# A nanobody against secondary thiamine-phosphate synthase enzyme

The starting design was a nanobody (VHH) modelled against a bacterial secondary thiamine-phosphate synthase enzyme, where it sat across a strand, the loop that follows it and a nearby helix. All structures and binding outcomes described here were computed rather than measured.

Target sequence: MTASTVDLHLFPKAGCDLIDITDQVKQAVKNNHAHQGVVHVFSPHTTTAIRINENDPGLLKDFKDNLARTIPTTADYAHNKIDPRQNARAHLASLLYGASESIPVNDGQLTLGQWQSIFFIDFDGGRSEGRHVIINIMAA

Starting nanobody: EVQLVESGGGLVQAGGSLRLSCVASGIDISTHQMAWYRQPPGNERDWVATIQDDKTYYADSVKGRFTVSRDNAKNTLYLQMNSLEPEDTATYYCWDQYSVIWGQGTLVTVSS

Numbering runs sequentially along each chain and follows no antibody scheme. At the target strand, the binder's Q33 (CDR1) and Q97 (CDR3) hydrogen-bonded to the backbone of H9, and Q97 also rested against target L8. Target F11, in the loop, was met by the binder's framework W47 and CDR2 residues T50 and Y57, with W47 also covering target H9. At the helix, the binder's V100 (CDR3) lay against target Q24, Q27 and A28, and its backbone hydrogen-bonded to target N31.

Each design was made by mutating the baseline, meaning the best nanobody so far, and was compared with it.

## CDR2 at the loop and CDR3 at the helix

T50K with Y98D was a large predicted loss for binding. In the baseline, T50 sat against target F11, while Y98 in CDR3 only grazed target Q24. The variant could not be placed reliably on the target, so its new contacts were unknown. A long, charged lysine may have fitted poorly where a compact threonine met an aromatic ring, although Y98D could also have contributed.

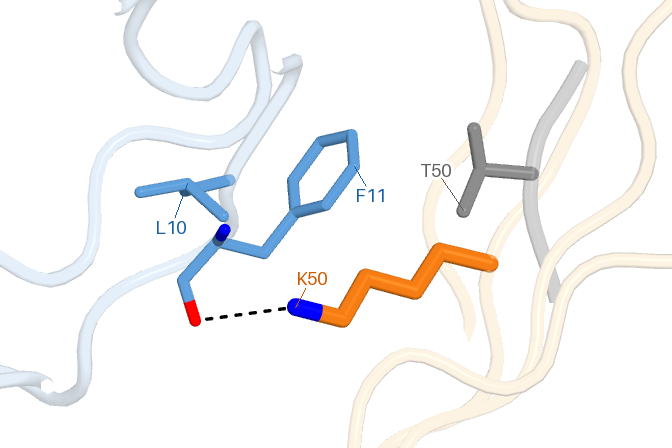
T50K beside target L10 and F11, with the old side chain in gray, the new one in orange and target residues in blue. Dashes in these pictures mark polar contacts in a single prediction; the text goes by what most predictions agree on, which may be fewer bonds.

Y57I with S99G appeared strongly detrimental to predicted binding. Y57 had leaned on target F11, and S99 in CDR3 had brushed target Q27 and N31. No dependable arrangement emerged for the mutant. Isoleucine lacks tyrosine's flat ring, and glycine makes a loop more flexible, so either change might have unsettled the interface.

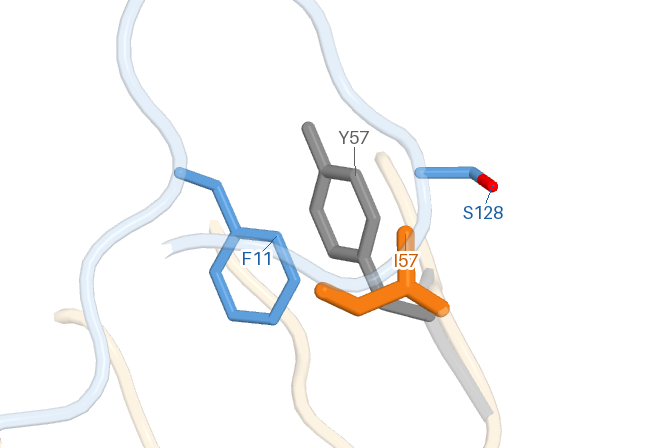
Y57I near target F11 and S128, with the variant laid onto the baseline's pose.

The variant carrying S99T and V100F, assessed against the target, showed essentially no change in predicted affinity. The phenylalanine kept valine's contacts with target Q27 and A28, gave up Q24 and reached V6 and L8 on the target strand. The backbone hydrogen bond to target N31 now came from T99 instead of position 100. There seemed to be room for a larger side chain, but the exchange of contacts brought no clear advantage, and neither mutation was kept.

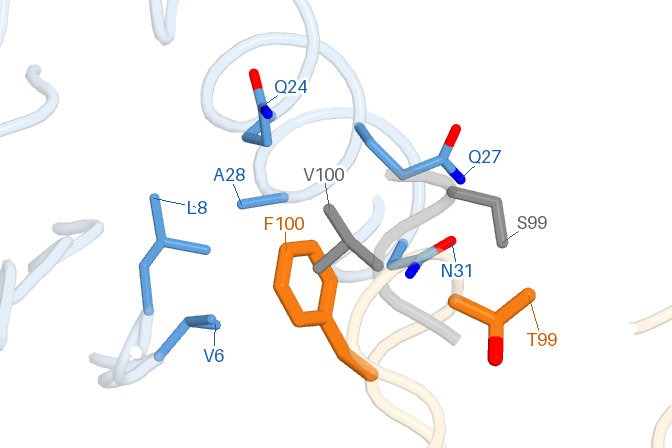
V100F and S99T among target V6, L8, Q24, Q27, A28 and N31.

Y57R with S99D was a large loss for modelled binding. These mutations put charges where the baseline had a ring against target F11 and a small serine skimming the helix. The complex became too uncertain to read. Shielding a charge from water is costly unless it finds a partner, which may have mattered at either site.

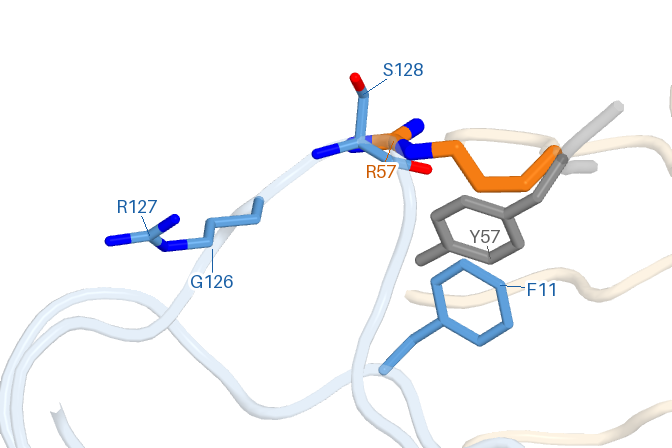
Y57R with target F11, G126, R127 and S128.

## CDR3 along the strand

Q97S with V100W appeared highly detrimental to binding in the prediction, which gave no trustworthy placement. Serine was probably too short to reproduce Q97's contact with target L8 and its hydrogen bond to the target H9 backbone. Tryptophan might also have fitted badly in valine's place on the helix, though the earlier tolerance of phenylalanine argued against blaming bulk alone.

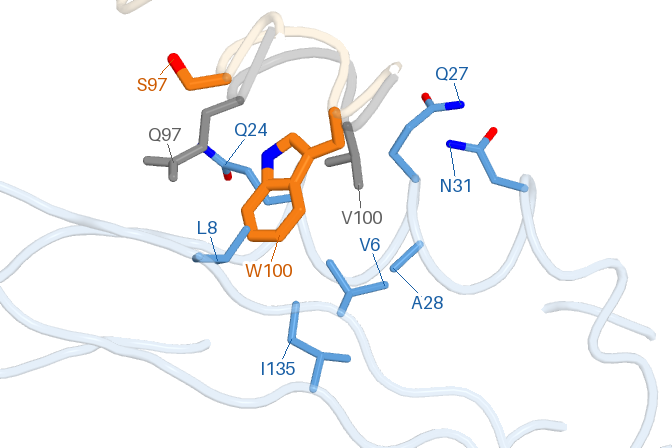
V100W and Q97S laid onto the baseline's pose, near target V6, L8, Q24, Q27, A28 and N31.

The design with K55D and W95Y showed a gain in computed affinity. Position 55 in CDR2 had no persistent target contact as either lysine or aspartate. In CDR3, W95 had lightly touched target V6 and D7, and Y95 grazed only D7. Elsewhere, the binder's V100 lost its packing against target Q24, Q27 and A28. The contacts did not explain the gain, and neither mutation could be credited alone. Both entered the baseline.

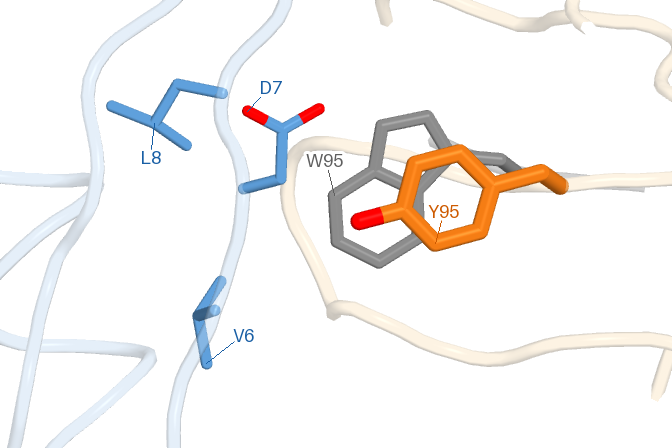
W95Y beside target V6, D7 and L8.

Q97L with V100H was a large predicted loss for binding. In the new baseline, Q97 lay against target L8 and H9 and still bonded to the H9 backbone, while V100 just reached target N31. The mutant had no well-defined position on the target. Leucine is close to glutamine in size, but its side chain cannot form hydrogen bonds, which suggested a role for the amide. The histidine's share remained unknown.

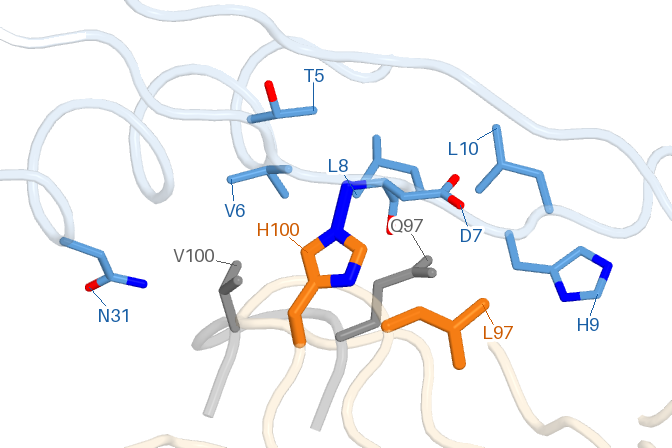
Q97L and V100H with target residues T5 through L10 and N31.

## Around target H9 and F11

T50W alone appeared severely detrimental to modelled binding. Threonine's contact with target F11 gave way to a complex that could not be modelled with confidence. Because this was a single mutation, the loss belonged to position 50. With the binder's W47 and Y57 already gathered around the same target ring, there was probably too little space for a tryptophan.

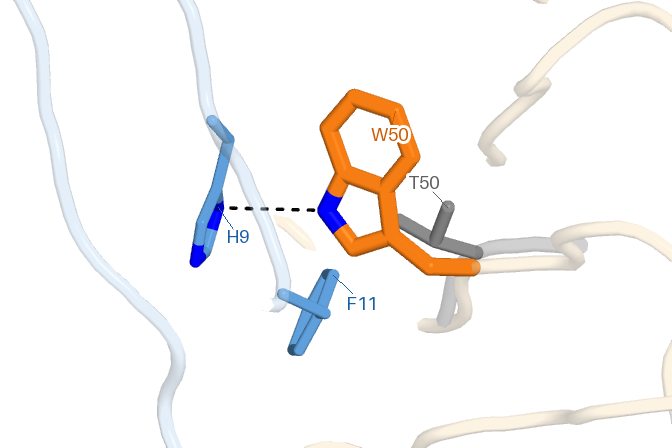
T50W next to target H9 and F11.

The Y57L and V100Y variant, evaluated against the target, showed a large loss in predicted affinity. It replaced the ring on target F11 with a branched side chain and added a ring where valine had brushed target N31. No reliable contacts could be read afterwards. Leucine may have matched F11 less well than tyrosine did, but its effect could not be separated from that of V100Y.

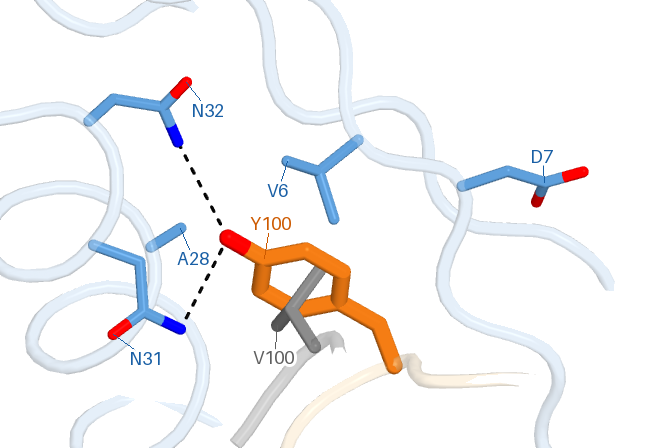
V100Y with target V6, D7, A28, N31 and N32.

Q33R with T50V was a heavy loss for computed binding. Q33 had bonded to the target H9 backbone and T50 had touched target F11, whereas the variant found no convincing fit. Arginine is longer than glutamine and might have missed the geometry of that bond. Valine preserves threonine's shape but lacks its hydroxyl, so it could not be assumed harmless either.

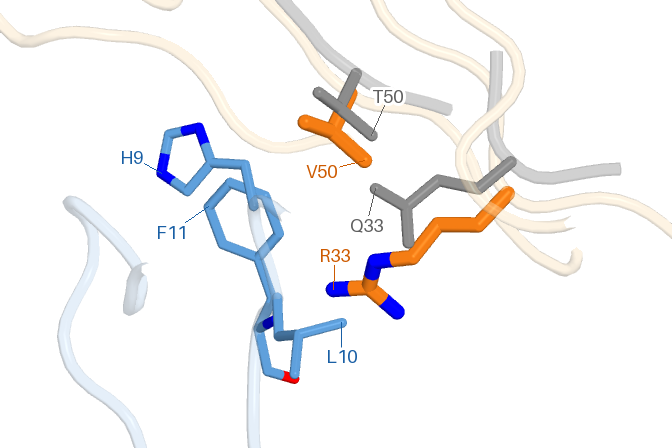
Q33R and T50V beside target H9, L10 and F11.

## The helix face and the CDR2 flank

Y98N with I101K, both in CDR3, appeared beneficial to predicted binding. Y98 had skimmed target D23 and Q27, and N98 made similarly faint contact with target Q24 and Q27. I101 had no lasting contact, while K101 just reached target N31. Polar side chains may have suited this polar rim better, but such light contacts explained little. The pair was carried forward alongside K55D and W95Y.

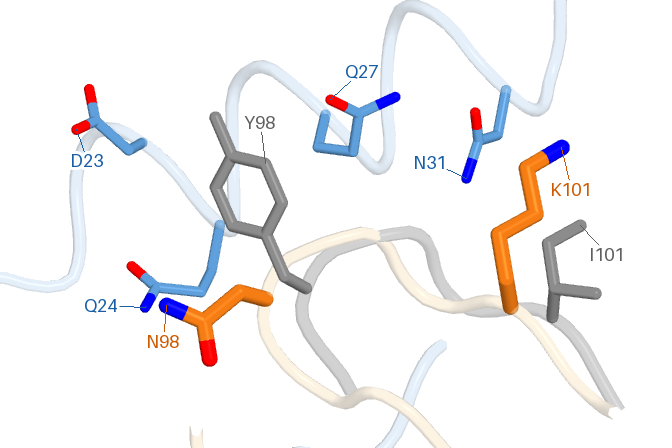
Y98N and I101K near target D23, Q24, Q27 and N31.

The design combining T50W and Y57Q showed a large drop in modelled affinity. Both original residues had rested on target F11, and with both replaced, the nanobody's placement was unresolved. This agreed with the result for T50W alone: exchanging the nearby tyrosine for a slimmer glutamine did not rescue it.

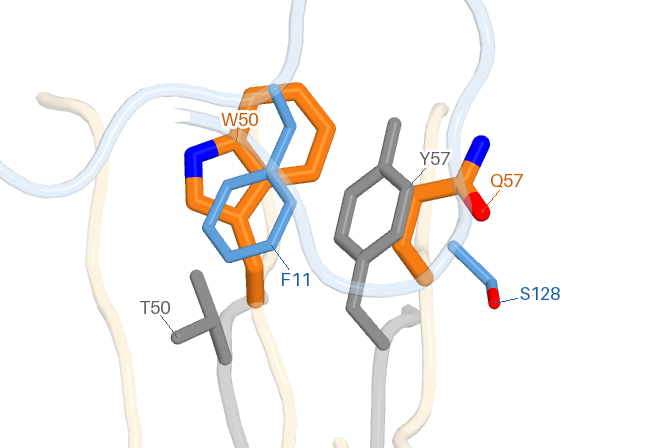
Y57Q and T50W with target F11 and S128.

V100Q was a large predicted gain for binding. In the baseline, valine packed only against target Q27. Glutamine lay against target V6, Q27 and A28 and hydrogen-bonded to the backbone of target Q24 and A28. Its length apparently let it span strand and helix, while its amide engaged backbone groups that a hydrocarbon side chain could not. As the only change, V100Q earned the credit, and it joined the baseline.

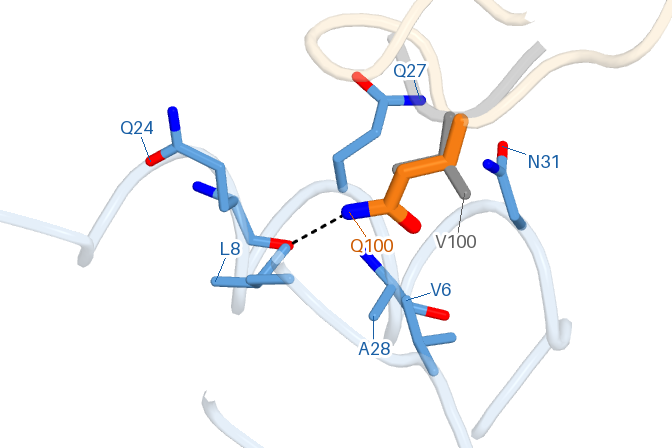
V100Q among target V6, L8, Q24, Q27, A28 and N31.

Y57K with Y95W appeared detrimental to computed binding. Lysine still lay against target F11, presumably through its hydrocarbon stem, and the restored W95 grazed target D7 as tyrosine had. The unchanged partners left the loss unexplained. A poorer fit to F11, a preference for tyrosine at position 95, or both would have been consistent with earlier designs.

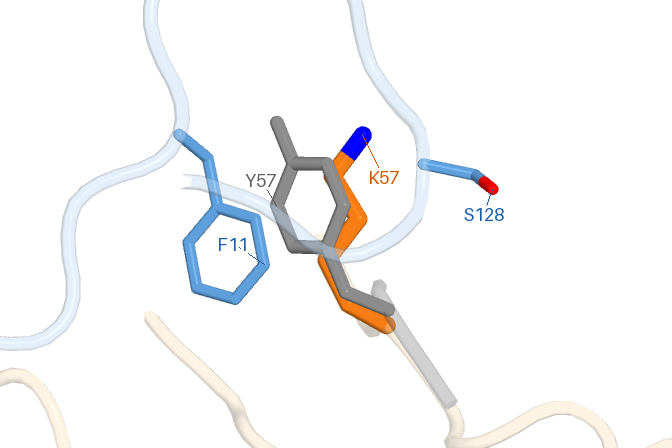
Y57K beside target F11 and S128.

## The CDR3 glutamines

The Y57V and Q100L variant, set against the target, showed a loss in predicted affinity. V57 stayed in contact with target F11. L100 retained the packing against target V6, Q27 and A28 but lost the hydrogen bonds to the helix backbone. This suggested that glutamine did more than fill space, although the missing ring at position 57 may have shared the blame.

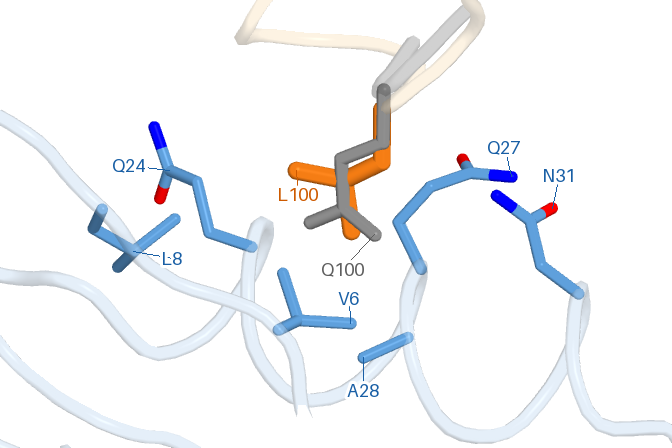
Q100L among target V6, L8, Q24, Q27, A28 and N31.

Q97T with N98T was a large loss for predicted binding. T97 only brushed target H9, having lost glutamine's packing against target L8 and H9 and its hydrogen bond to the strand. Position 98 touched target Q27 lightly both before and after. The contacts therefore pointed to position 97 as the likelier cause, in keeping with the other designs that replaced Q97.

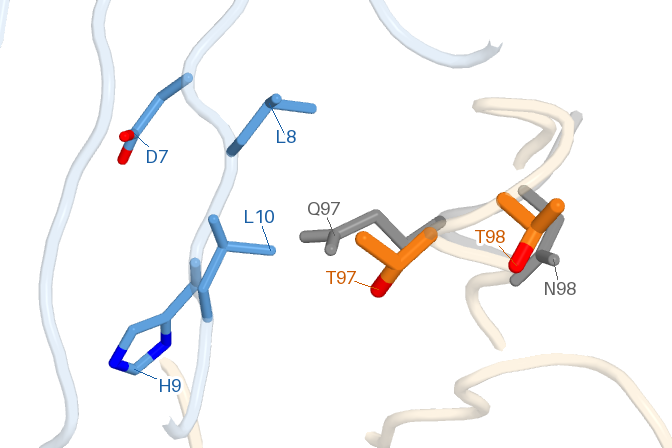
Q97T and N98T with target D7, L8, H9 and L10.

## The whole interface

The best design carried K55D, W95Y, Y98N, V100Q and I101K. It was predicted to bind far better than the starting nanobody, and its interface was modelled with confidence.

Final nanobody: EVQLVESGGGLVQAGGSLRLSCVASGIDISTHQMAWYRQPPGNERDWVATIQDDDTYYADSVKGRFTVSRDNAKNTLYLQMNSLEPEDTATYYCYDQNSQKWGQGTLVTVSS

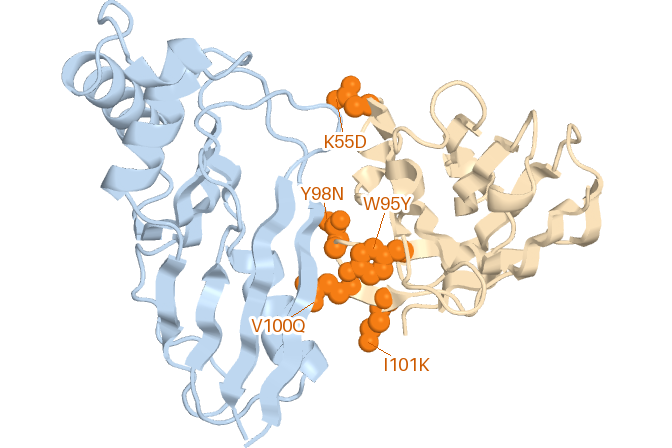
The final complex, with the target in pale blue, the binder in pale orange and side chains that differ from the start as orange spheres.

The predictions favored a binder that reached the target's backbone with glutamine side chains: Q33 and Q97 at target H9, and Q100 at target Q24 and A28. The evidence was cleanest for Q100, which was introduced alone and combined hydrogen bonds with packing. The backbone of the binder's S99 added a bond to target N31.

Around target F11, the favored arrangement was a compact T50 with aromatic Y57 and W47, though W47 was never varied. At the binder's periphery, the predictions preferred D55 with Y95 and N98 with K101, each supported as a pair.

They argued most directly against tryptophan at position 50. Every design that replaced Q33, T50, Y57 or Q97 also fared worse, as did the one that exchanged Q100 for leucine, although nearly all carried a second mutation. On balance, the predictions favored preserving the close fit around target F11 and avoiding shorter, charged or purely hydrophobic substitutes for the glutamines that met the target's backbone.